The target is the copper chaperone CopZ from Cytophagales.

Target sequence: MNTILTDILIFKTNILEADIPAIAVVLNAESRITRWSVDCGDIDCVLRIEAQQIATTDVIRLVRKAGFHCEELPD

Starting antibody Fv, with heavy (HC) and light (LC) chains each numbered sequentially: VH: QVQLVQSGAEVKKPGASVKVSCKAFGYTFTDDWVHWVRQAPGQGLEWVGWIFPDSGNTRYAQKFQGRVTMTRDTSISTAYMELSRLRSDDTAVYYCARVGEEYYGAMDSWGQGTMVTVSS VL: DIQMTQSPSSVSASVGDRVTIACQASQYVSDFLNWYQQRPGKAPQLLIYKASTLYSGVPSRFSGSGSGTDFTLTINSLQPEDFATYYCQQGRSQLWTFGGGTKLEIK

Predicted complex (target, then binder):
């Protein structure tokens, strides 16, 4: 196991199931993100990011660049 | 203080193009979407599309796809909307608006509007 | 596309009255629903965002409620400056849409 810890970052978004291909282009191109998922059935459209050495502000910028609202969920 | 200042009124003939500018003040232009919304005389609001100034990425309403082009010049904090092959029913006030993170993706600041009149 | 249906299209009310304006989405929009006020001859202004949160400087006589598909704007104790047209707008999809508007006439 590497000494690098995986961070779990959680965001409220407006990503819909039909938008998954568009957001995937952006998120899959970011090498620091190892895994991500969107719960499209959740009232908050929660985006879950598993990543290394990436700030929440960087993720927010990536998601906004794709045309979606993105804000950090506390806790 | 956030402010959006648009170019002046335009009168055009059918078949022409118009390019409306929207200069941003009081925030980091590259951080927030610019949306364009139009309103024909006596009618409601109609969403035209958005541009994200940092990337230049755009999305247009289906009705305008192929006739509208949204661009920006980040060196002067200015967004542009160009509408081609104008028709009389394109006569409207065209607004630009900022969409920032602060207000949950709502249009929290609006330009004063640009009247575009298309008549033969 | 998500269609937004506002009702009524117009309403007349007296100063001091309570007015309720409805907005219905054709699909779930969660709380990605905003309300705008447009006074005659002016640009629209943000009134309520996130379905129920008042924008900065908006008087407390305005309130929003609802989630999912059914939303309501309420104005308590109408004032003369509330004469305007009100629009709802969904931001759940990348293709934003407005309701048809509700014109409030104060009599």
């Amino acid at each position: 196991m590497n000494t690098i810890l995986t961070d779990i970052l959680i965001f409220k978004t407006n990503i819909l199931e039909a938008d998954i291909p568009a957001i995937a282009v952006v998120l899959n191109a970011e090498s620091r993100i190892t895994r991500w998922s969107v719960d499209c059935g959740d009232i908050d459209c929660v985006l879950r990011i598993e990543a290394q050495q990436i700030a929440t502000t960087d993720v927010i910028r990536l998601v906004r660049k794709a045309g979606f609202h993105c804000e950090e969920l506390p806790d | 203080q956030v402010q959006l200042v648009q170019s002046g009124a335009e009168v055009k003939k059918p078949g022409a193009s118009v390019k409306v500018s929207c200069k941003a003040f009081g925030y980091t232009f590259t951080d927030d979407w610019v949306h364009w919304v139009r309103q024909a005389p006596g009618q409601g609001l109609e969403w035209v599309g958005w541009i994200f100034p940092d990337s230049g990425n755009t999305r247009y309403a289906q009705k305008f796809q192929g006739r509208v082009t949204m661009t920006r010049d980040t060196s002067i904090s200015t967004a542009y909307m160009e509408l081609s092959r104008l028709r009389s029913d394109d006569t409207a006030v065209y607004y630009c608006a900022r969409v920032g993170e602060e207000y949950y993706g709502a249009m929290d600041s609006w330009g004063q509007g640009t009247m575009v009149t298309v008549s033969s | 596309d998500i269609q937004m249906t506002q009702s009524p299209s117009s309403v007349s009310a007296s100063v001091g009255d309570r007015v309720t304006i409805a907005c219905q989405a054709s699909q779930y929009v969660s709380d990605f629903l905003n309300w705008y006020q447009q006074r005659p001859g002016k640009a629209p202004q943000l009134l309520i965002y996130k379905a129920s949160t008042l924008y900065s400087g908006v008087p407390s006589r305005f309130s929003g409620s609802g989630s999912g598909t059914d939303f309501t704007l309420t104005i308590n104790s109408l004032q003369p400056e509330d004469f305007a047209t009100y629009y709802c707008q969904q931001g759940r999809s990348q293709l934003w849409t407005f309701g048809g508007g509700t014109k409030l006439e104060i009599k």

Binding was never measured; all structures and outcomes here are computed predictions.

## Trial 1

Provided leucine is present in place of HC Phe52, the binder's predicted hold on the target stays about the same. The ring lies against target Arg64 and Lys65, whereas leucine reaches only Lys65, which loses its contact with HC Ser55. A smaller hydrophobic group appears sufficient, but the starting design remains the reference.

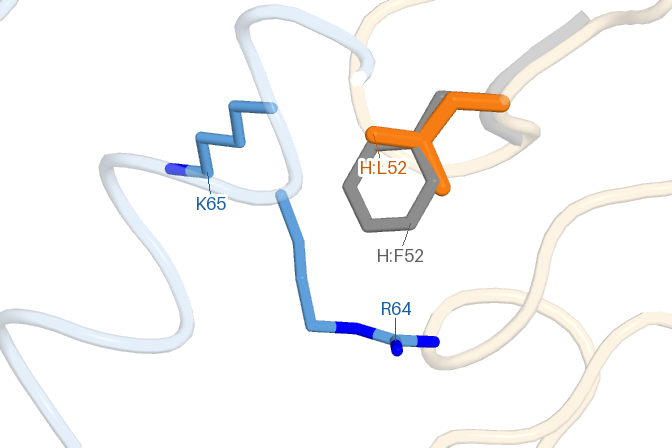
Leucine in place of HC Phe52 near target Arg64 and Lys65, with the old side chain gray, the new one orange and target residues blue. Only one of the repeated predictions is pictured each time, with dashes for its possible hydrogen bonds; some don't hold up in repeat predictions, and the text doesn't count them.

## Trial 2

When histidine is put in place of HC Tyr104, predicted affinity roughly holds. Tyrosine hydrogen-bonds to target Lys12 and rests against Lys12, His69 and Glu71; histidine only grazes the last two. These contacts seem dispensable here, though the replacement is not kept.

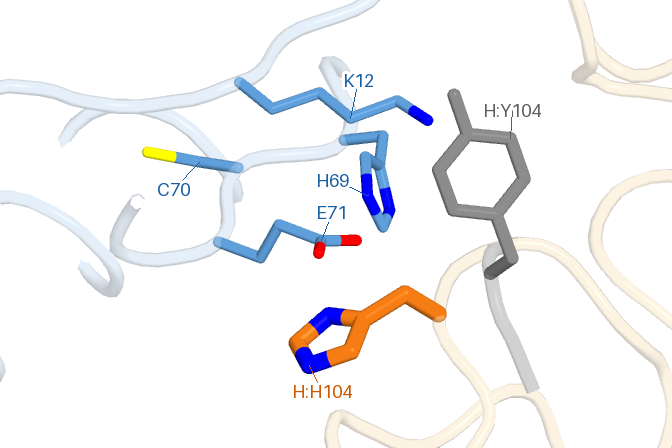
Histidine in place of HC Tyr104, with target Lys12, His69 and Glu71.

## Trial 3

Consider arginine in place of HC Tyr104 and proline in place of LC Gly91, which together worsen predicted binding. No reliable pose emerges for comparison with the tyrosine contacts or glycine's backbone hydrogen bond to target Asn14. Arginine may repel target Lys12, or proline may distort its loop.

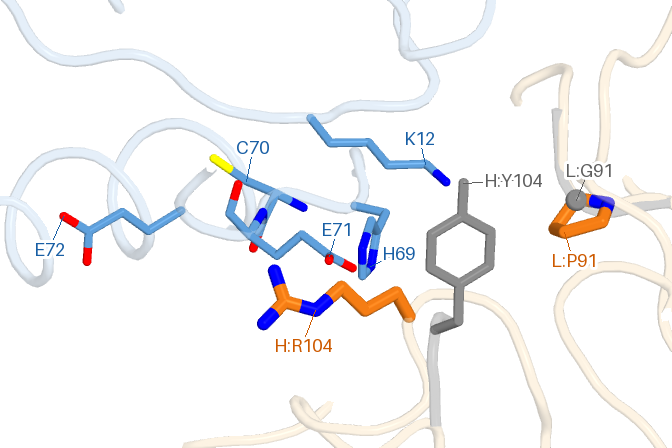
The HC 104 and LC 91 replacements overlaid on the earlier pose, with target Lys12, His69 and Glu71.

## Trial 4

It seems that tyrosine in place of HC Gly105, with asparagine in place of LC Phe32, is unfavorable to modelled binding. In the reference, glycine skims target His69, and phenylalanine covers target Lys12, Thr13, Asn14 and His69. The variant cannot be placed with confidence, so crowding by tyrosine and loss of the phenylalanine surface are both possible causes.

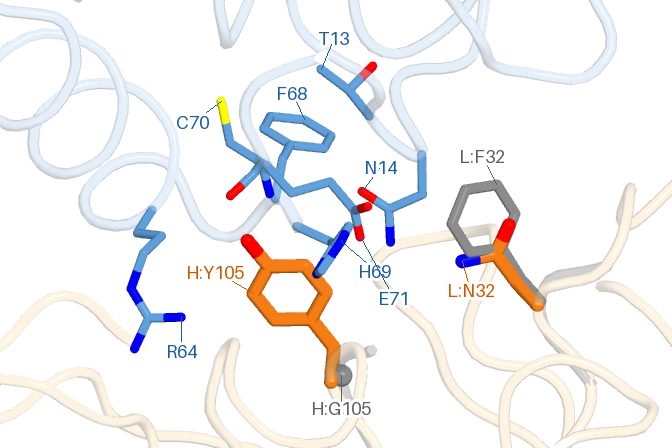
The HC 105 and LC 32 replacements overlaid on the earlier pose, with target Asn14, Arg64 and His69.

## Trial 5

In the variant with lysine in place of HC Asp32, predicted recognition is about equal to that of the reference. The salt bridge to target Arg64 disappears, and lysine finds no lasting partner. HC Asp31, Trp33 and Trp50 also lose contacts, while HC Tyr104 gains a hydrogen bond to target Glu71 that may compensate. Aspartate is retained.

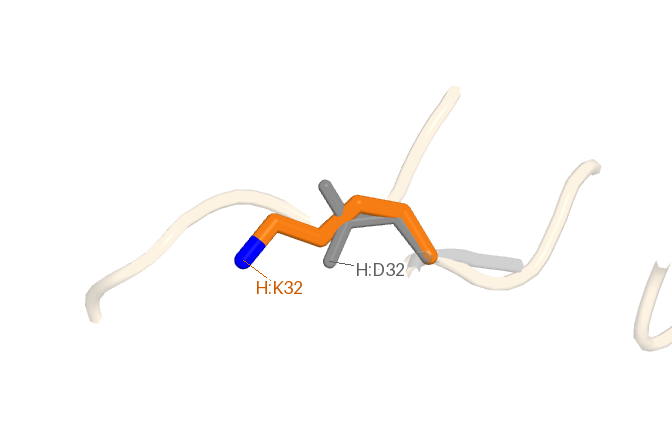
Lysine in place of HC Asp32, with the old binder overlaid on the new pose.

## Trial 6

Provided aspartate stands in place of HC Gly105, the binder's hold is predicted to tighten. Where glycine merely brushes target His69, aspartate hydrogen-bonds to it and forms a salt bridge with target Arg64. A short carboxylate serving both partners plausibly outweighs the loss of HC Tyr104 packing against target Lys12 and of the bridge from LC Lys50 to target Glu71. This variant becomes the reference.

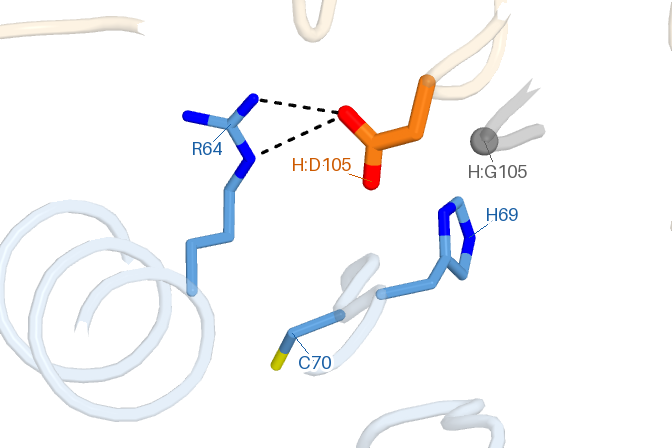
Aspartate in place of HC Gly105, with target Arg64 and His69.

## Trial 7

When isoleucine is put in place of HC Tyr104, predicted affinity falls. Tyrosine now hydrogen-bonds to target Lys12 and Glu71 and lies against His69 and Glu71, whereas isoleucine makes no consistent contact. Several other contacts rearrange. Since histidine is tolerated in the starting design, this position may prefer a polar ring to a branched aliphatic group.

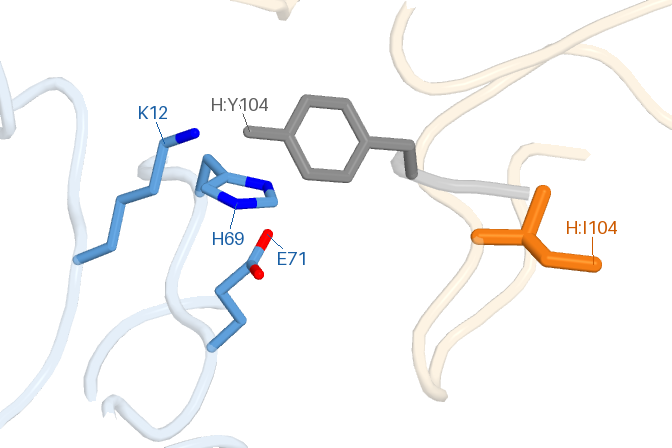
Isoleucine in place of HC Tyr104, with target Lys12, His69 and Glu71.

## Trial 8

Consider tyrosine in place of LC Ser30, which greatly worsens predicted binding. Serine sits just within reach of target Lys12 and Ile43, and the variant has no dependable pose. The site may lack room for a ring.

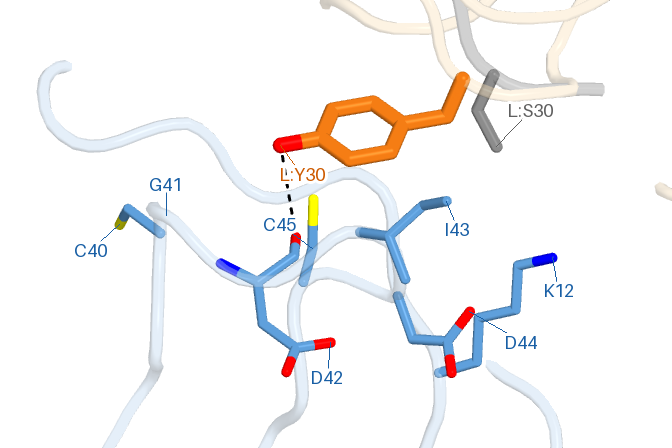
Tyrosine in place of LC Ser30, with target Lys12, Ile43 and Asp44.

## Trial 9

It seems that leucines in place of HC Asn57 and HC Asp105 are jointly unfavorable to computed binding. HC 57 trades a hydrogen bond with the target Lys65 backbone for packing against Ala66. HC Leu105 leans on target His69 but cannot reproduce the hydrogen bond there or the Arg64 salt bridge. Losing the carboxylate is a plausible cause, although this trial does not isolate it.

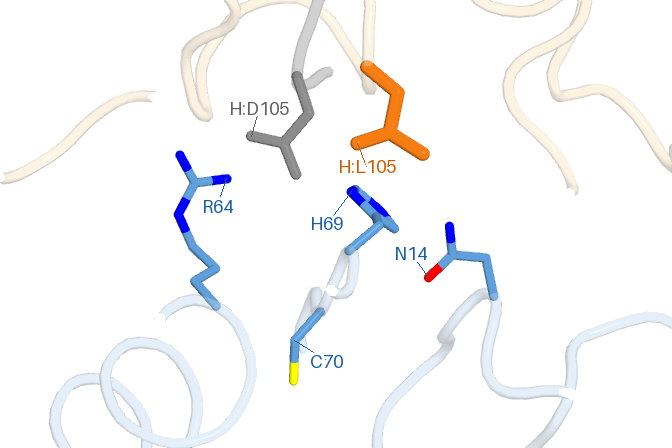
Leucine in place of HC Asp105, with target Arg64 and His69.

## Trial 10

In the variant with leucine in place of HC Asn57 and aspartate in place of LC Phe32, predicted recognition is improved over the reference. Leucine gives up the bond to the target Lys65 backbone and only grazes Ala66 and Gly67. Aspartate exchanges ring packing against target Lys12, Asn14 and His69 for a salt bridge with Lys12, while approaching the like-charged Glu71.

LC Lys50 regains its bridge to target Glu71 but nears the positive Lys12, and HC Tyr104 and LC Gly91 each lose a hydrogen bond. The new charge network may explain the gain, but neither replacement can be credited alone. Both are carried forward.

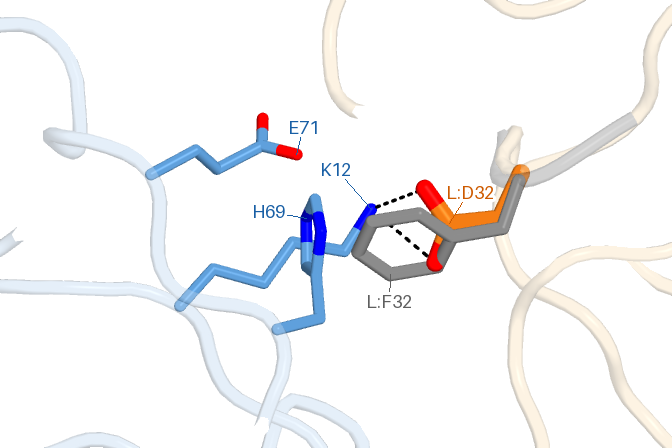
Aspartate in place of LC Phe32, with the old binder overlaid on the new pose near target Lys12, His69 and Glu71.

## Trial 11

Provided phenylalanine is present in place of LC Tyr28, the binder's hold is expected to loosen. Packing against target Ile43 dwindles to a marginal contact, and LC Arg92 leaves target Asp44 and approaches the like-charged Lys12. The hydroxyl may help position this edge of the interface.

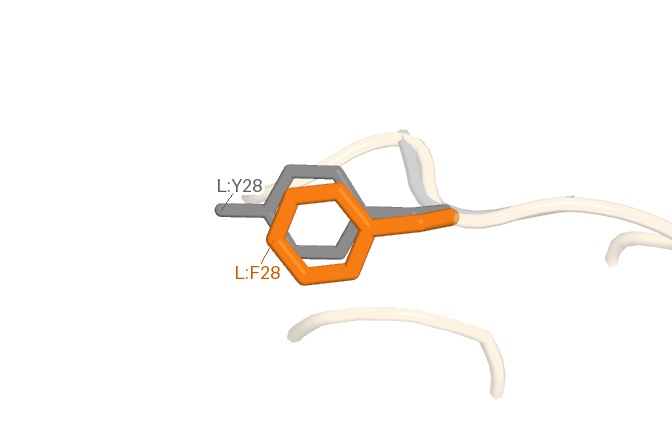
Phenylalanine in place of LC Tyr28, with the old binder overlaid on the new pose.

## Trial 12

When valine is put in place of HC Gly100 and tryptophan in place of LC Ser30, predicted affinity falls sharply. In the reference, glycine lightly contacts target Arg64 and serine now hydrogen-bonds to target Lys12. The variant's pose is unresolved. Excess bulk at LC 30 would agree with trial 8, though valine may also contribute.

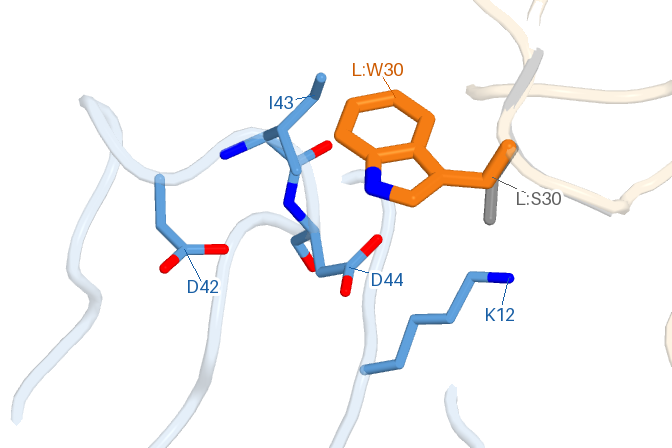
Tryptophan in place of LC Ser30, overlaid on the earlier pose near target Lys12 and Ile43.

## Trial 13

Consider again leucine in place of HC Phe52, which in the present reference improves predicted binding. Both side chains rest against target Lys65, so the contacts do not explain the gain. The contrast with trial 1 suggests that the effect depends on the replacements adopted since. Leucine joins the reference.

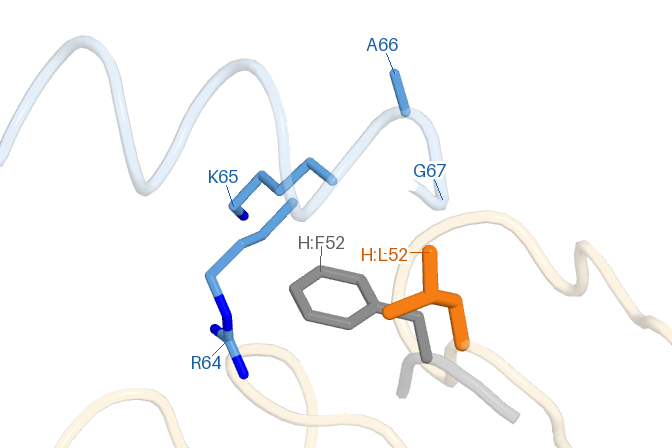
Leucine in place of HC Phe52, with target Arg64 through Gly67.

## Trial 14

It seems that methionine in place of LC Gln94 is unfavorable to modelled binding. Glutamine hydrogen-bonds to target Asp19 and the Asn14 backbone while lying against Asn14 and Phe68. Methionine offers only packing, against target Gly67 and Phe68. Loss of the amide, both donor and acceptor, probably matters, despite a new backbone hydrogen bond from LC Arg92 to target Asn14.

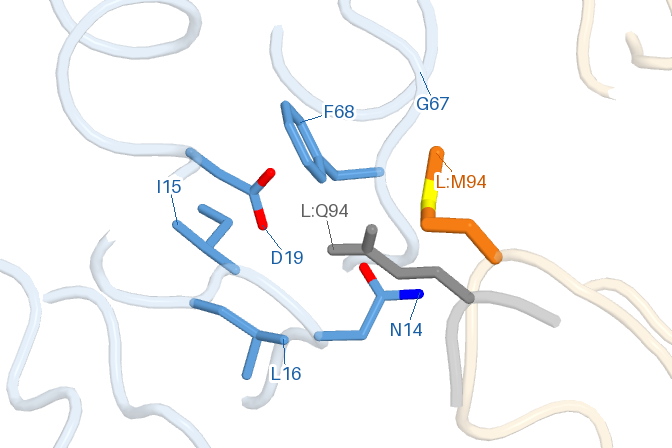
Methionine in place of LC Gln94, with target Asn14, Asp19 and Phe68.

## Trial 15

In the variant with tryptophan in place of HC Asp32 and aspartate in place of HC Trp33, predicted recognition is poorer than in the reference. HC 32 loses its bridge to target Arg64, and HC 33, formerly spanning target Arg64, Gly67 and Phe68, scarcely reaches Arg64. The bridge from HC Asp31 to target Arg61 also breaks. Trial 5 hints that losing the indole costs more, but the effects are not separated.

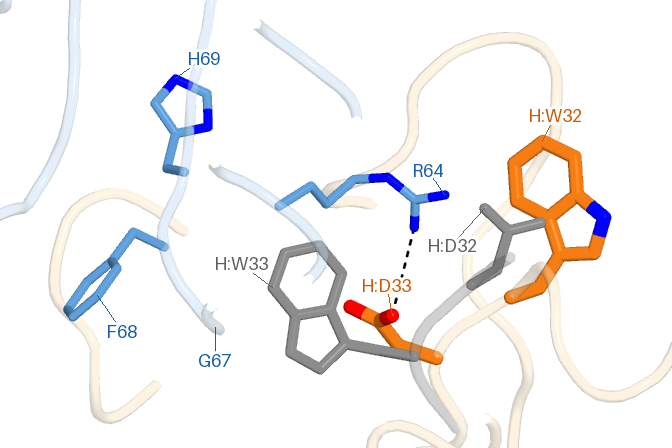
The HC 32 and HC 33 replacements, with target Arg64, Gly67 and Phe68.

## Trial 16

Provided serine stands in place of HC Trp50, the binder's hold is predicted to loosen greatly. The indole lies on target Gly67, with which serine keeps no contact. The pose shifts: HC Asp31, Asp32 and Trp33 all lose interactions with target Arg64, while new contacts form elsewhere. The large ring may therefore brace the binding orientation.

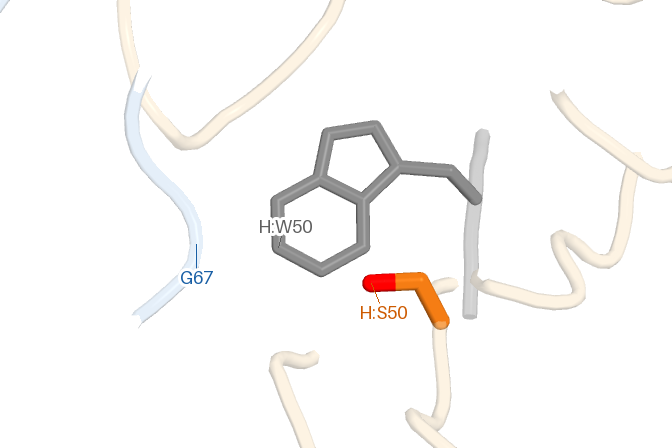
Serine in place of HC Trp50, with target Gly67.

## Trial 17

When histidine is put in place of LC Ser93, predicted affinity falls. Serine brushes target Asn14, histidine has no stable partner, and the backbone hydrogen bond from HC Val99 to target Arg64 is lost. The local contacts explain little, so the effect may be indirect.

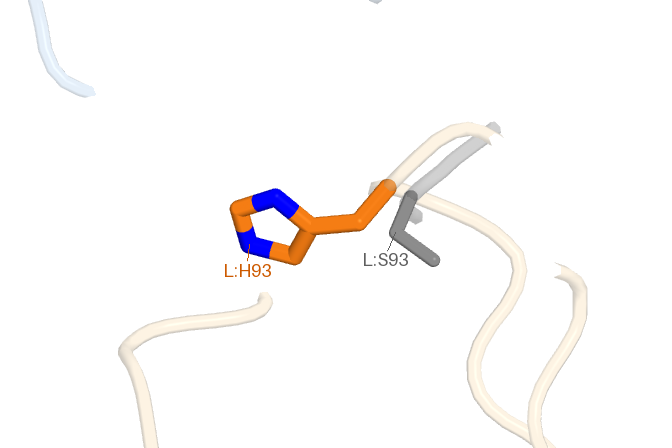
Histidine in place of LC Ser93.

## Final design and target preferences

The best design is that of trial 13, predicted to bind far better than the start. It carries leucines in place of HC Phe52 and HC Asn57, and aspartates in place of HC Gly105 and LC Phe32.

Final sequence: VH: QVQLVQSGAEVKKPGASVKVSCKAFGYTFTDDWVHWVRQAPGQGLEWVGWILPDSGLTRYAQKFQGRVTMTRDTSISTAYMELSRLRSDDTAVYYCARVGEEYYDAMDSWGQGTMVTVSS VL: DIQMTQSPSSVSASVGDRVTIACQASQYVSDDLNWYQQRPGKAPQLLIYKASTLYSGVPSRFSGSGSGTDFTLTINSLQPEDFATYYCQQGRSQLWTFGGGTKLEIK

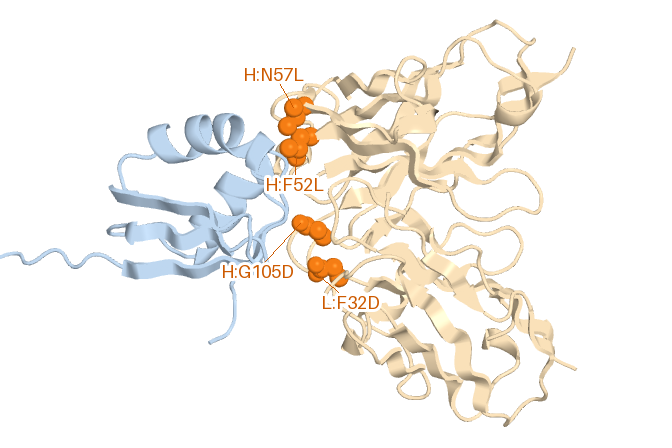
The final complex, with the target pale blue, the binder pale orange and replaced side chains as orange spheres.

The predictions favor short acidic side chains facing the target's basic residues. The clearest case is HC Asp105 against target Arg64 and His69. LC Asp31 and Asp32 similarly pair with target Lys12, though LC Asp32 is tested only alongside HC Leu57. Not every salt bridge is essential, as the tolerance at HC 32 shows.

They also favor large aromatics over target Gly67 and its neighbors, at HC 50 and probably HC 33, with leucine at HC 52 once the other replacements are present. Glutamine suits LC 94, tyrosine LC 28, and a polar ring HC 104. Changes to avoid are enlarging the serines at LC 93 and especially LC 30, shrinking HC Trp50, and exchanging the polar groups at LC 28, LC 94 or HC 104 for purely hydrophobic ones.